Interviewer: The target is a DUF982 domain-containing protein from Shinella: MPTTHWNRKLGILLPGALRPRFIEDIGNAMYVLAELWPVTYGKAYQRALAFCARALEGRGSAVRARLAFIAAAREARVQIVS

The starting binder is a nanobody, numbered sequentially along its chain: EVQLVESGGGLVQAGESLRLSCAASGSISNIYYVGWYRQPPGKQREGVAAIVIGSFGRYAESVKGRFAISKANAKNTVYLQMNSLRPEDTAVYYCKVLKGAHYYWGQGTQVTVSS

Here is the predicted structure of the unmutated complex.
Amino acid sequence: MPTTHWNRKLGILLPGALRPRFIEDIGNAMYVLAELWPVTYGKAYQRALAFCARALEGRGSAVRARLAFIAAAREARVQIVS
Amino acid sequence: EVQLVESGGGLVQAGESLRLSCAASGSISNIYYVGWYRQPPGKQREGVAAIVIGSFGRYAESVKGRFAISKANAKNTVYLQMNSLRPEDTAVYYCKVLKGAHYYWGQGTQVTVSS
């Protein structure tokens, strides 16, 4: 599904990770938010979950999901490396 | 609020199969992720399999090729098919759901595999 990928991958460095993780598949972004994220709270975190889910369900924008994910990373102080 | 009901556990012999169910009821909107976890006797709880809305399942290395996660349409039920069971798979199995930004756990179902 073309609306579930970003045109350019996004690099993040999760707390305690030795290497950046690169994400371009919104399903993988959701796994990162659900399993690896350093916090489970915050308005940007909630929006990232919702926008990624909408995109995966075919009723949202991949661009908006990417922007929401970036905002969640900034909120949680997860470093963006791209 | 969501309620989770796990079922399908039991006592089986090595090499046999079981299918676990995790049925969600109540307020089921905004369920983004379902994971299966297990806690072997005397060990920490560990992830087994997970599925994200609109995506494929992911698995722990120890169960790849033997376990399969799937979702029943319309039933809000996620299954864990466990084939070729080994004594090392003996554990309490839990489902975990991410609804909105909150995690919910089931109470668990015991799986015991005898040699």
């Amino acid at each position: 599904m073309p609306t579930t990928h970003w045109n350019r991958k996004l690099g993040i460095l999760l707390p305690g990770a030795l290497r950046p993780r690169f994400i371009e598949d919104i399903g993988n972004a959701m796994y990162v938010l659900a399993e690896l994220w350093p916090v489970t709270y915050g308005k940007a975190y909630q929006r990232a979950l919702a926008f990624c889910a909408r995109a995966l369900e075919g009723r949202g924008s991949a661009v908006r999901a990417r922007l929401a994910f970036i905002a969640a990373a900034r909120e949680a102080r997860v470093q963006i490396v791209s | 609020e969501v309620q989770l009901v796990e079922s399908g556990g039991g006592l089986v012999q090595a090499g046999e199969s079981l299918r676990l169910s995790c049925a969600a009821s109540g307020s089921i909107s905004n369920i983004y992720y379902v994971g299966w976890y297990r806690q072997p006797p005397g060990k920490q709880r560990e992830g087994v399999a997970a599925i994200v809305i609109g995506s494929f399942g992911r698995y722990a290395e120890s169960v790849k090729g033997r376990f399969a996660i799937s979702k029943a349409n319309a039933k809000n039920t996620v299954y864990l098919q466990m084939n070729s069971l080994r004594p090392e798979d003996t554990a309490v199995y839990y489902c975990k759901v991410l609804k909105g930004a909150h995690y919910y756990w089931g109470q668990g179902t015991q799986v015991t595999v005898s040699s």

Where does it sit?

Designer: On a mostly helical surface. The target offers nonpolar side chains at M30, A34, L49 and A53, aromatic rings at Y31 and Y45, and acids at E35 and E57. All three nanobody CDR loops take part. Every structure and outcome here comes from computation, not from an assay.

Interviewer: What happens with Y32W in CDR1 and R58M in CDR2?

Designer: Predicted binding is reduced. Tryptophan keeps tyrosine's contacts with target M30, L49 and A53 and adds target A50, while methionine replaces arginine against target Y31. But CDR3 loses contacts with target A34 and Y45, so the larger ring may disturb the fit. The start remains the running best.

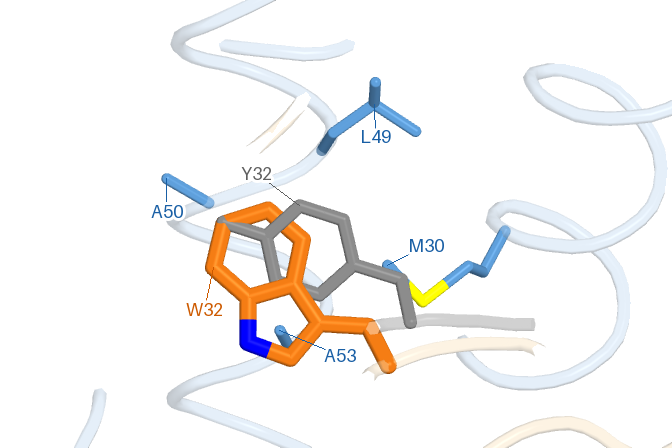
Y32W beside target M30, L49, A50 and A53, with the old side chain gray, the new one orange and target residues blue. Only one of the repeated predictions is pictured each time, with dashes for its possible hydrogen bonds; only those that persist from model to model count as bonds in the text.

Interviewer: And Y32H with G54I in CDR2?

Designer: This pair is predicted to weaken binding sharply, and no reliable pose emerges. Histidine may suit Y32's nonpolar patch poorly, or isoleucine may crowd a loop where glycine only grazes target L56.

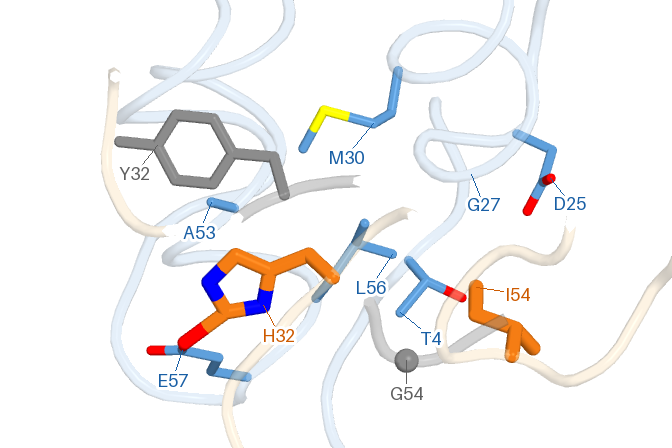
Y32H and G54I near target M30, A53, L56 and E57.

Interviewer: What about Y33F in CDR1 with R58F?

Designer: Predicted binding is essentially unchanged, so neither is kept. F33 still lies against target Y31, A34 and E35 but loses the hydrogen bond to E35. A new salt bridge from binder K96 to that acid may compensate. F58 keeps target Y31 and adds N28.

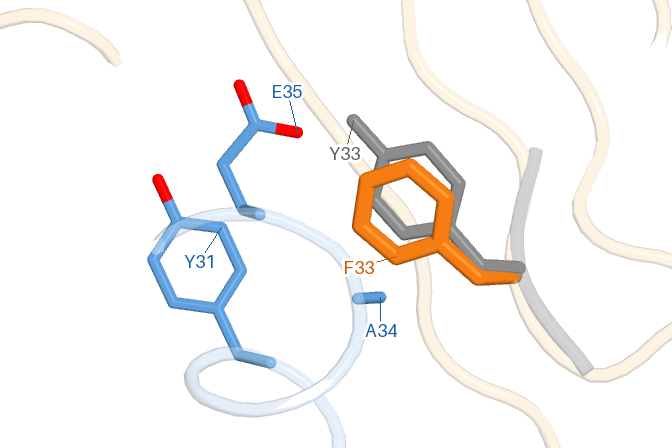
Y33F with target Y31, A34 and E35.

Interviewer: How does R58D fare with Y103H in CDR3?

Designer: Predicted binding is greatly reduced, with no dependable pose. Originally R58 rests on target Y31, while Y103 touches target T40 and hydrogen-bonds to the backbone of target A34. Aspartate both shortens position 58 and reverses its charge, but the two effects can't be separated here.

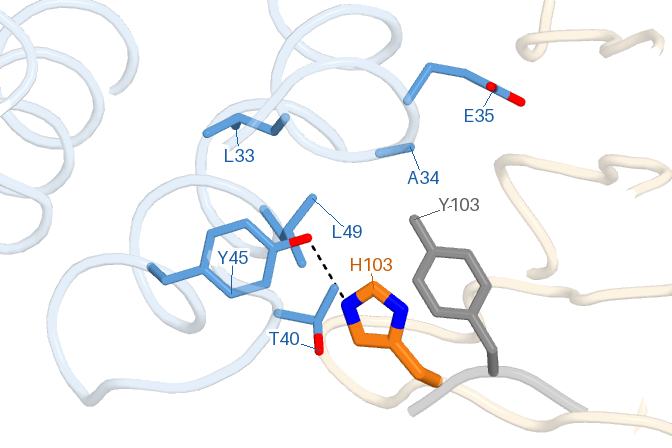
Y103H near target A34, T40 and Y45.

Interviewer: Suppose the candidate carries G54L and R58L.

Designer: Predicted binding falls steeply, and the placement becomes uncertain. This second bulky replacement for G54 suggests the loop needs glycine's size or flexibility, although leucine may also be a poor substitute for arginine against target Y31.

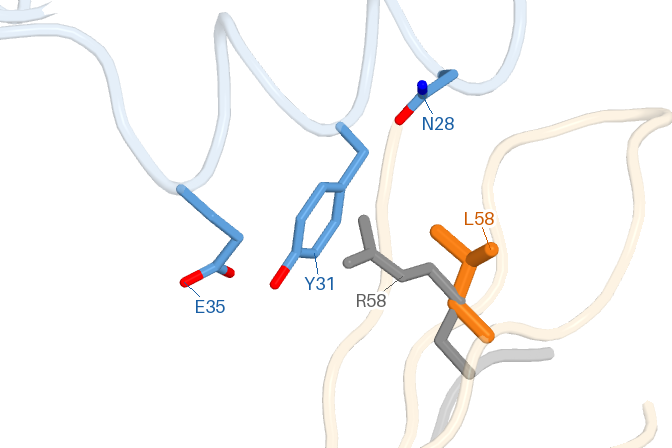
R58L near target N28, Y31 and E35.

Interviewer: What does R58F do alongside L98V in CDR3?

Designer: Together they are predicted to weaken binding severely, leaving no trustworthy pose. Since R58F is tolerated with Y33F, suspicion falls on L98V. Leucine spans target A34 and L49, and the shorter valine may not reach.

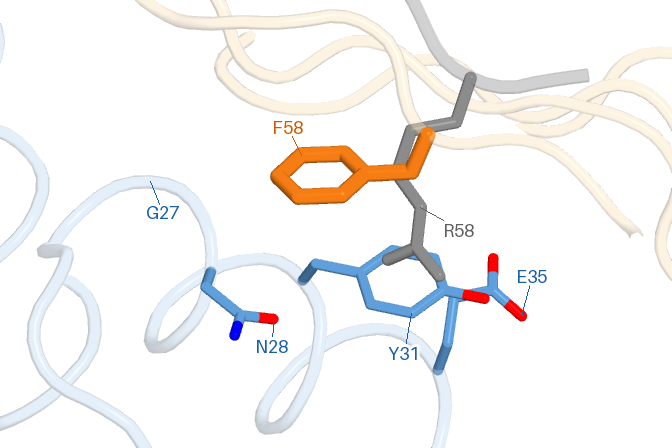
R58F near target N28, Y31 and E35.

Interviewer: And F56L with R58D, both in CDR2?

Designer: Predicted binding is again much reduced, without a credible pose. F56 hydrogen-bonds to target Y31 through its backbone, which leucine could also do. R58D recurs, so an acid there may be unwelcome, though losing the ring could matter too.

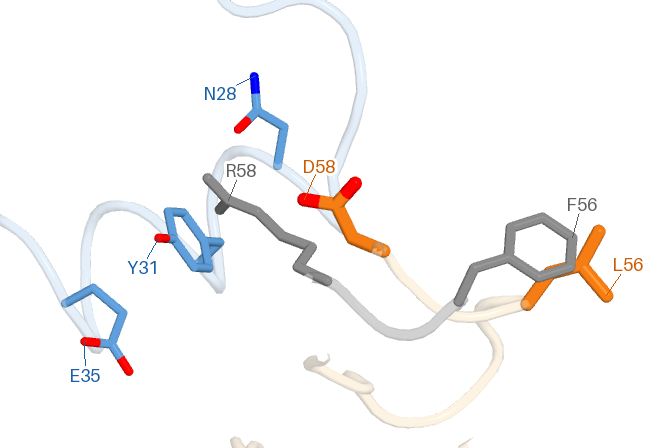
R58D and F56L near target N28, Y31 and E35.

Interviewer: What comes of Y32W with Y103F?

Designer: Predicted binding is reduced. The nanobody shifts, and W32 trades target M30 and L49 for E57. F103 touches target A34 and Y45 but lacks the hydroxyl for tyrosine's hydrogen bond. Binder I53 also loses target A53 and E57.

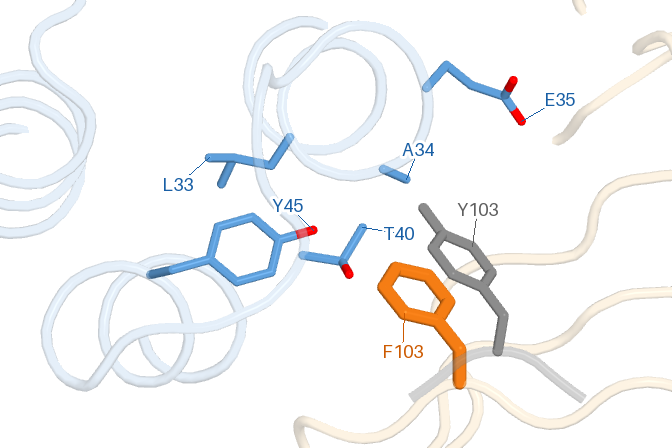
Y103F near target A34, T40 and Y45.

Interviewer: How about Y32L and Y33W?

Designer: They are predicted to weaken binding drastically, and no pose is convincing. The two tyrosines cover the target from M30 and Y31 across to A53. Shrinking one while enlarging the other plausibly spoils that match.

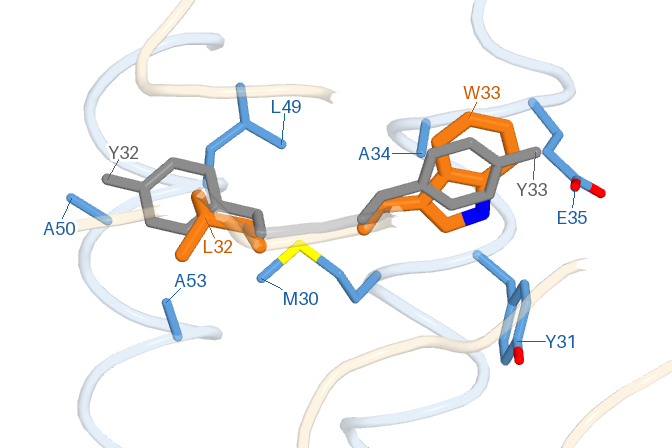
Y32L and Y33W, laid onto the earlier pose, with target M30, Y31, E35 and L49.

Interviewer: What about I53V and F56Y in CDR2?

Designer: Predicted binding is improved, and this becomes the running best. The smaller valine still meets target A53 and E57, and tyrosine adds a hydroxyl while keeping the backbone hydrogen bond to target Y31. The contacts don't explain the gain.

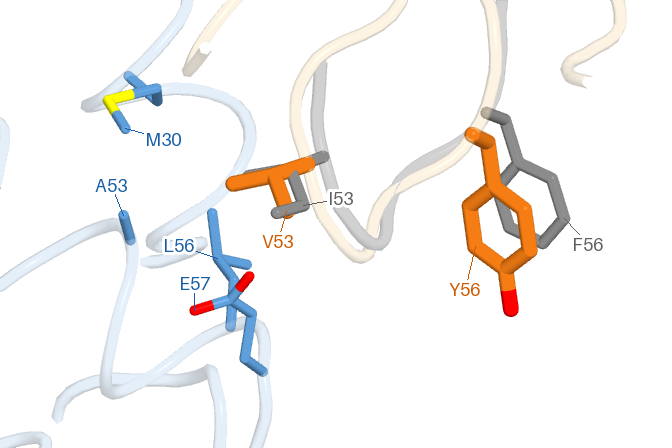
I53V and F56Y near target A53, L56 and E57.

Interviewer: From there, what do V53I and R58F give?

Designer: Predicted binding stays about level, so the running best stands. Isoleucine leaves target A53 and E57 and only brushes L56, while F58 adds target N28. Two backbone hydrogen bonds to target Y31 disappear, perhaps offset by new bonds from binder Y56 to target D25 and binder Y37 to target E35.

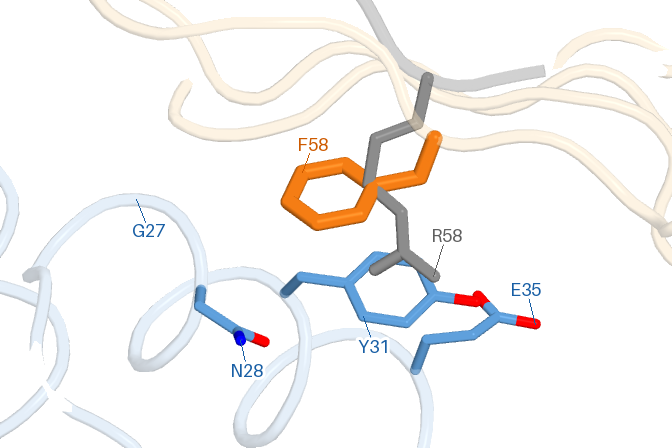
R58F near target G27, N28 and Y31.

Interviewer: And A50P in CDR2 with G100I in CDR3?

Designer: Predicted binding drops heavily, with no reliable pose. Binder A50 makes a backbone hydrogen bond to target Y31, and proline both constrains the backbone and removes its amide hydrogen. Isoleucine also adds bulk where glycine skims target L49. Either could be responsible.

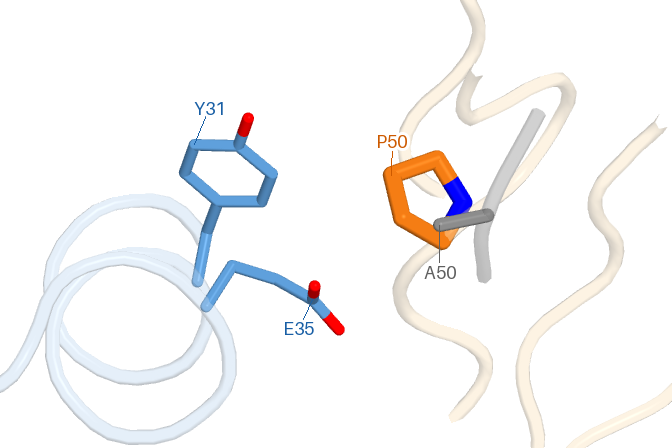
A50P near target Y31 and E35.

Interviewer: What happens with Y56V and Y103W?

Designer: These are predicted to weaken binding. V56 has no lasting contact, where tyrosine's backbone bonds to target Y31. W103 gives up target T40 and the bond to A34 for contact with L49 and a bond to Y45. The pose moves, taking binder Y32 off target M30 and L49.

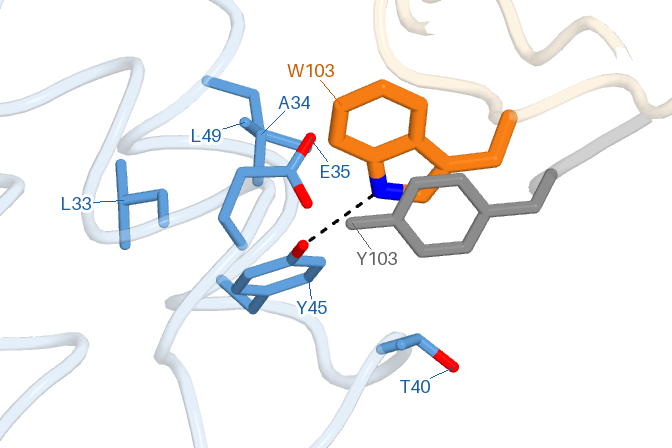
Y103W near target A34, T40, Y45 and L49.

Interviewer: What about Y33D with R58K?

Designer: Predicted binding is far lower, and the placement is unresolved. Aspartate removes the ring lying on target Y31 and A34 and puts a negative charge beside target E35. That seems likelier to hurt than lysine, which preserves arginine's charge.

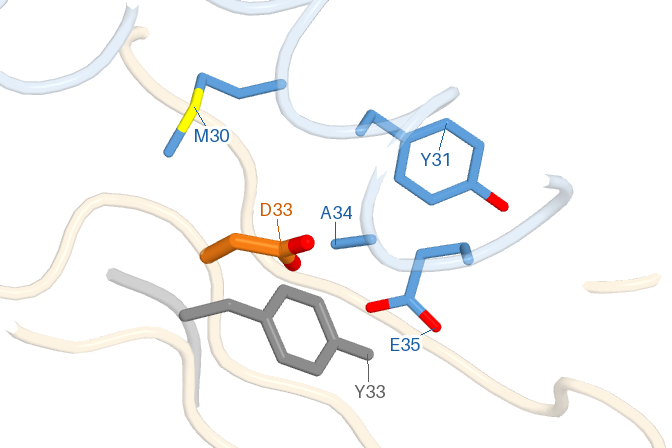
Y33D with target Y31, A34 and E35.

Interviewer: And G57Y with R58L in CDR2?

Designer: Predicted binding is strongly reduced. Glycine just grazes target Y31, and the new tyrosine finds no stable partner. L58 still touches that target ring, but binder A50 loses its bond to it and binder V52 its packing. Binder Y32 also leaves target M30, so the added bulk may unseat the loops.

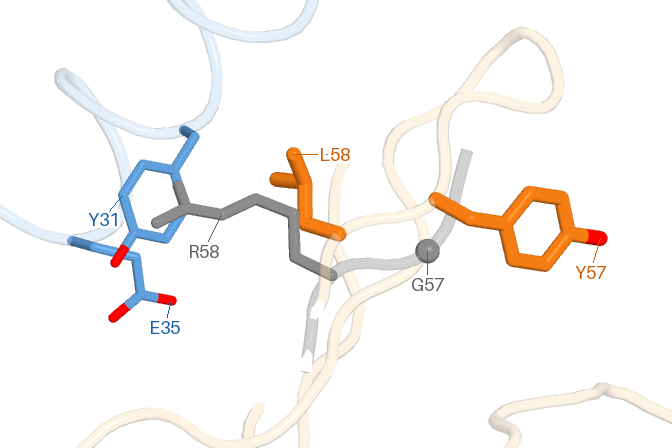
R58L and G57Y near target Y31 and E35.

Interviewer: How do G100D and Y103H fare in CDR3?

Designer: Predicted binding is improved, giving a new running best. Aspartate, like glycine, only skims target L49. Histidine keeps a ring against target A34 and T40 despite losing the backbone hydrogen bond. No new contact accounts for the gain, but histidine's tolerance here points to R58D as the earlier problem.

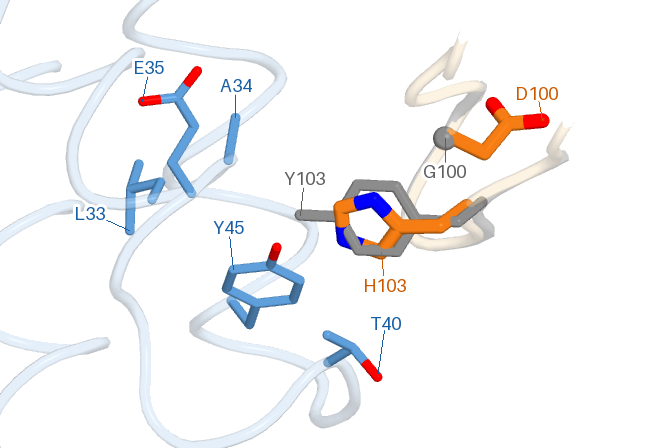
Y103H and G100D near target A34, T40 and Y45.

Interviewer: And I28T in CDR1 with V52A in CDR2?

Designer: The pair is predicted to strengthen binding, and both are kept. Position 28 has no persistent target contact before or after. Alanine keeps target M30 but gives up target Y31, as binder A50 also does. Meanwhile, target E35 gains a hydrogen bond from framework Y37 and a salt bridge from binder K96. The smaller residue may let the nanobody settle differently, though neither mutation is isolated.

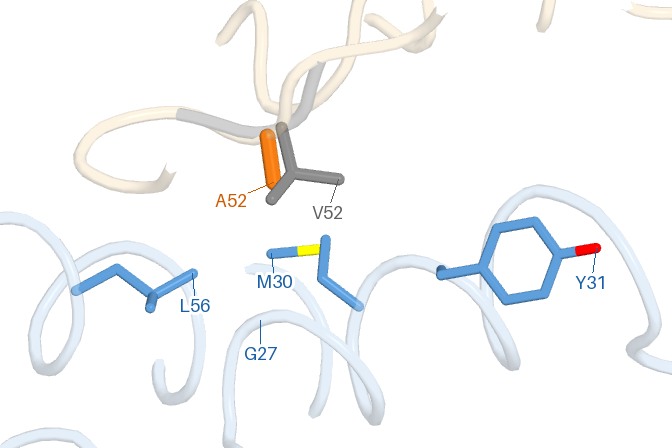
V52A near target M30 and Y31.

Interviewer: Which candidate is best overall?

Designer: That one, with I28T, V52A, I53V, F56Y, G100D and Y103H. Its modelled interface is confident, and predicted binding is much improved over the start.

Its sequence is: EVQLVESGGGLVQAGESLRLSCAASGSTSNIYYVGWYRQPPGKQREGVAAIAVGSYGRYAESVKGRFAISKANAKNTVYLQMNSLRPEDTAVYYCKVLKDAHHYWGQGTQVTVSS

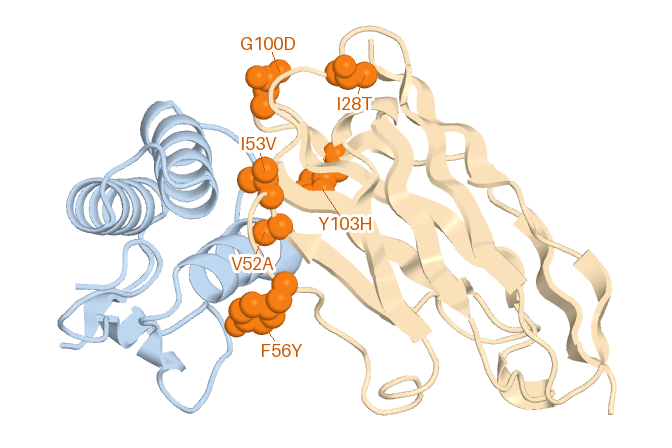
The final complex, target pale blue and binder pale orange, with side chains that differ from the start as orange spheres.

Interviewer: What does this target want from a binder?

Designer: The predictions favor tyrosine at binder position 32, over target M30, L49, A50 and A53, and tyrosine or phenylalanine at 33, against target Y31 and A34. They favor leucine at 98, spanning target A34 and L49, and a modest ring at 103 beside target T40. Small nonpolar residues suit 52 and 53, and binder A101 stays against target Y45 and Q46.

The target's acids take hydrogen-bond donors and positive charges. In the final model, binder Y33, Y37 and K96 surround target E35, while binder Y56 and R58 engage target D25. R58 also rests on target Y31, a role phenylalanine can fill.

Since the mutations come in pairs, the cautions are inferences. The predictions argue against tryptophan at 32, 33 or 103, acids at 33 or 58, proline at 50, shortening L98, losing the ring at 56, and bulky replacements for the glycines at 54 and 57.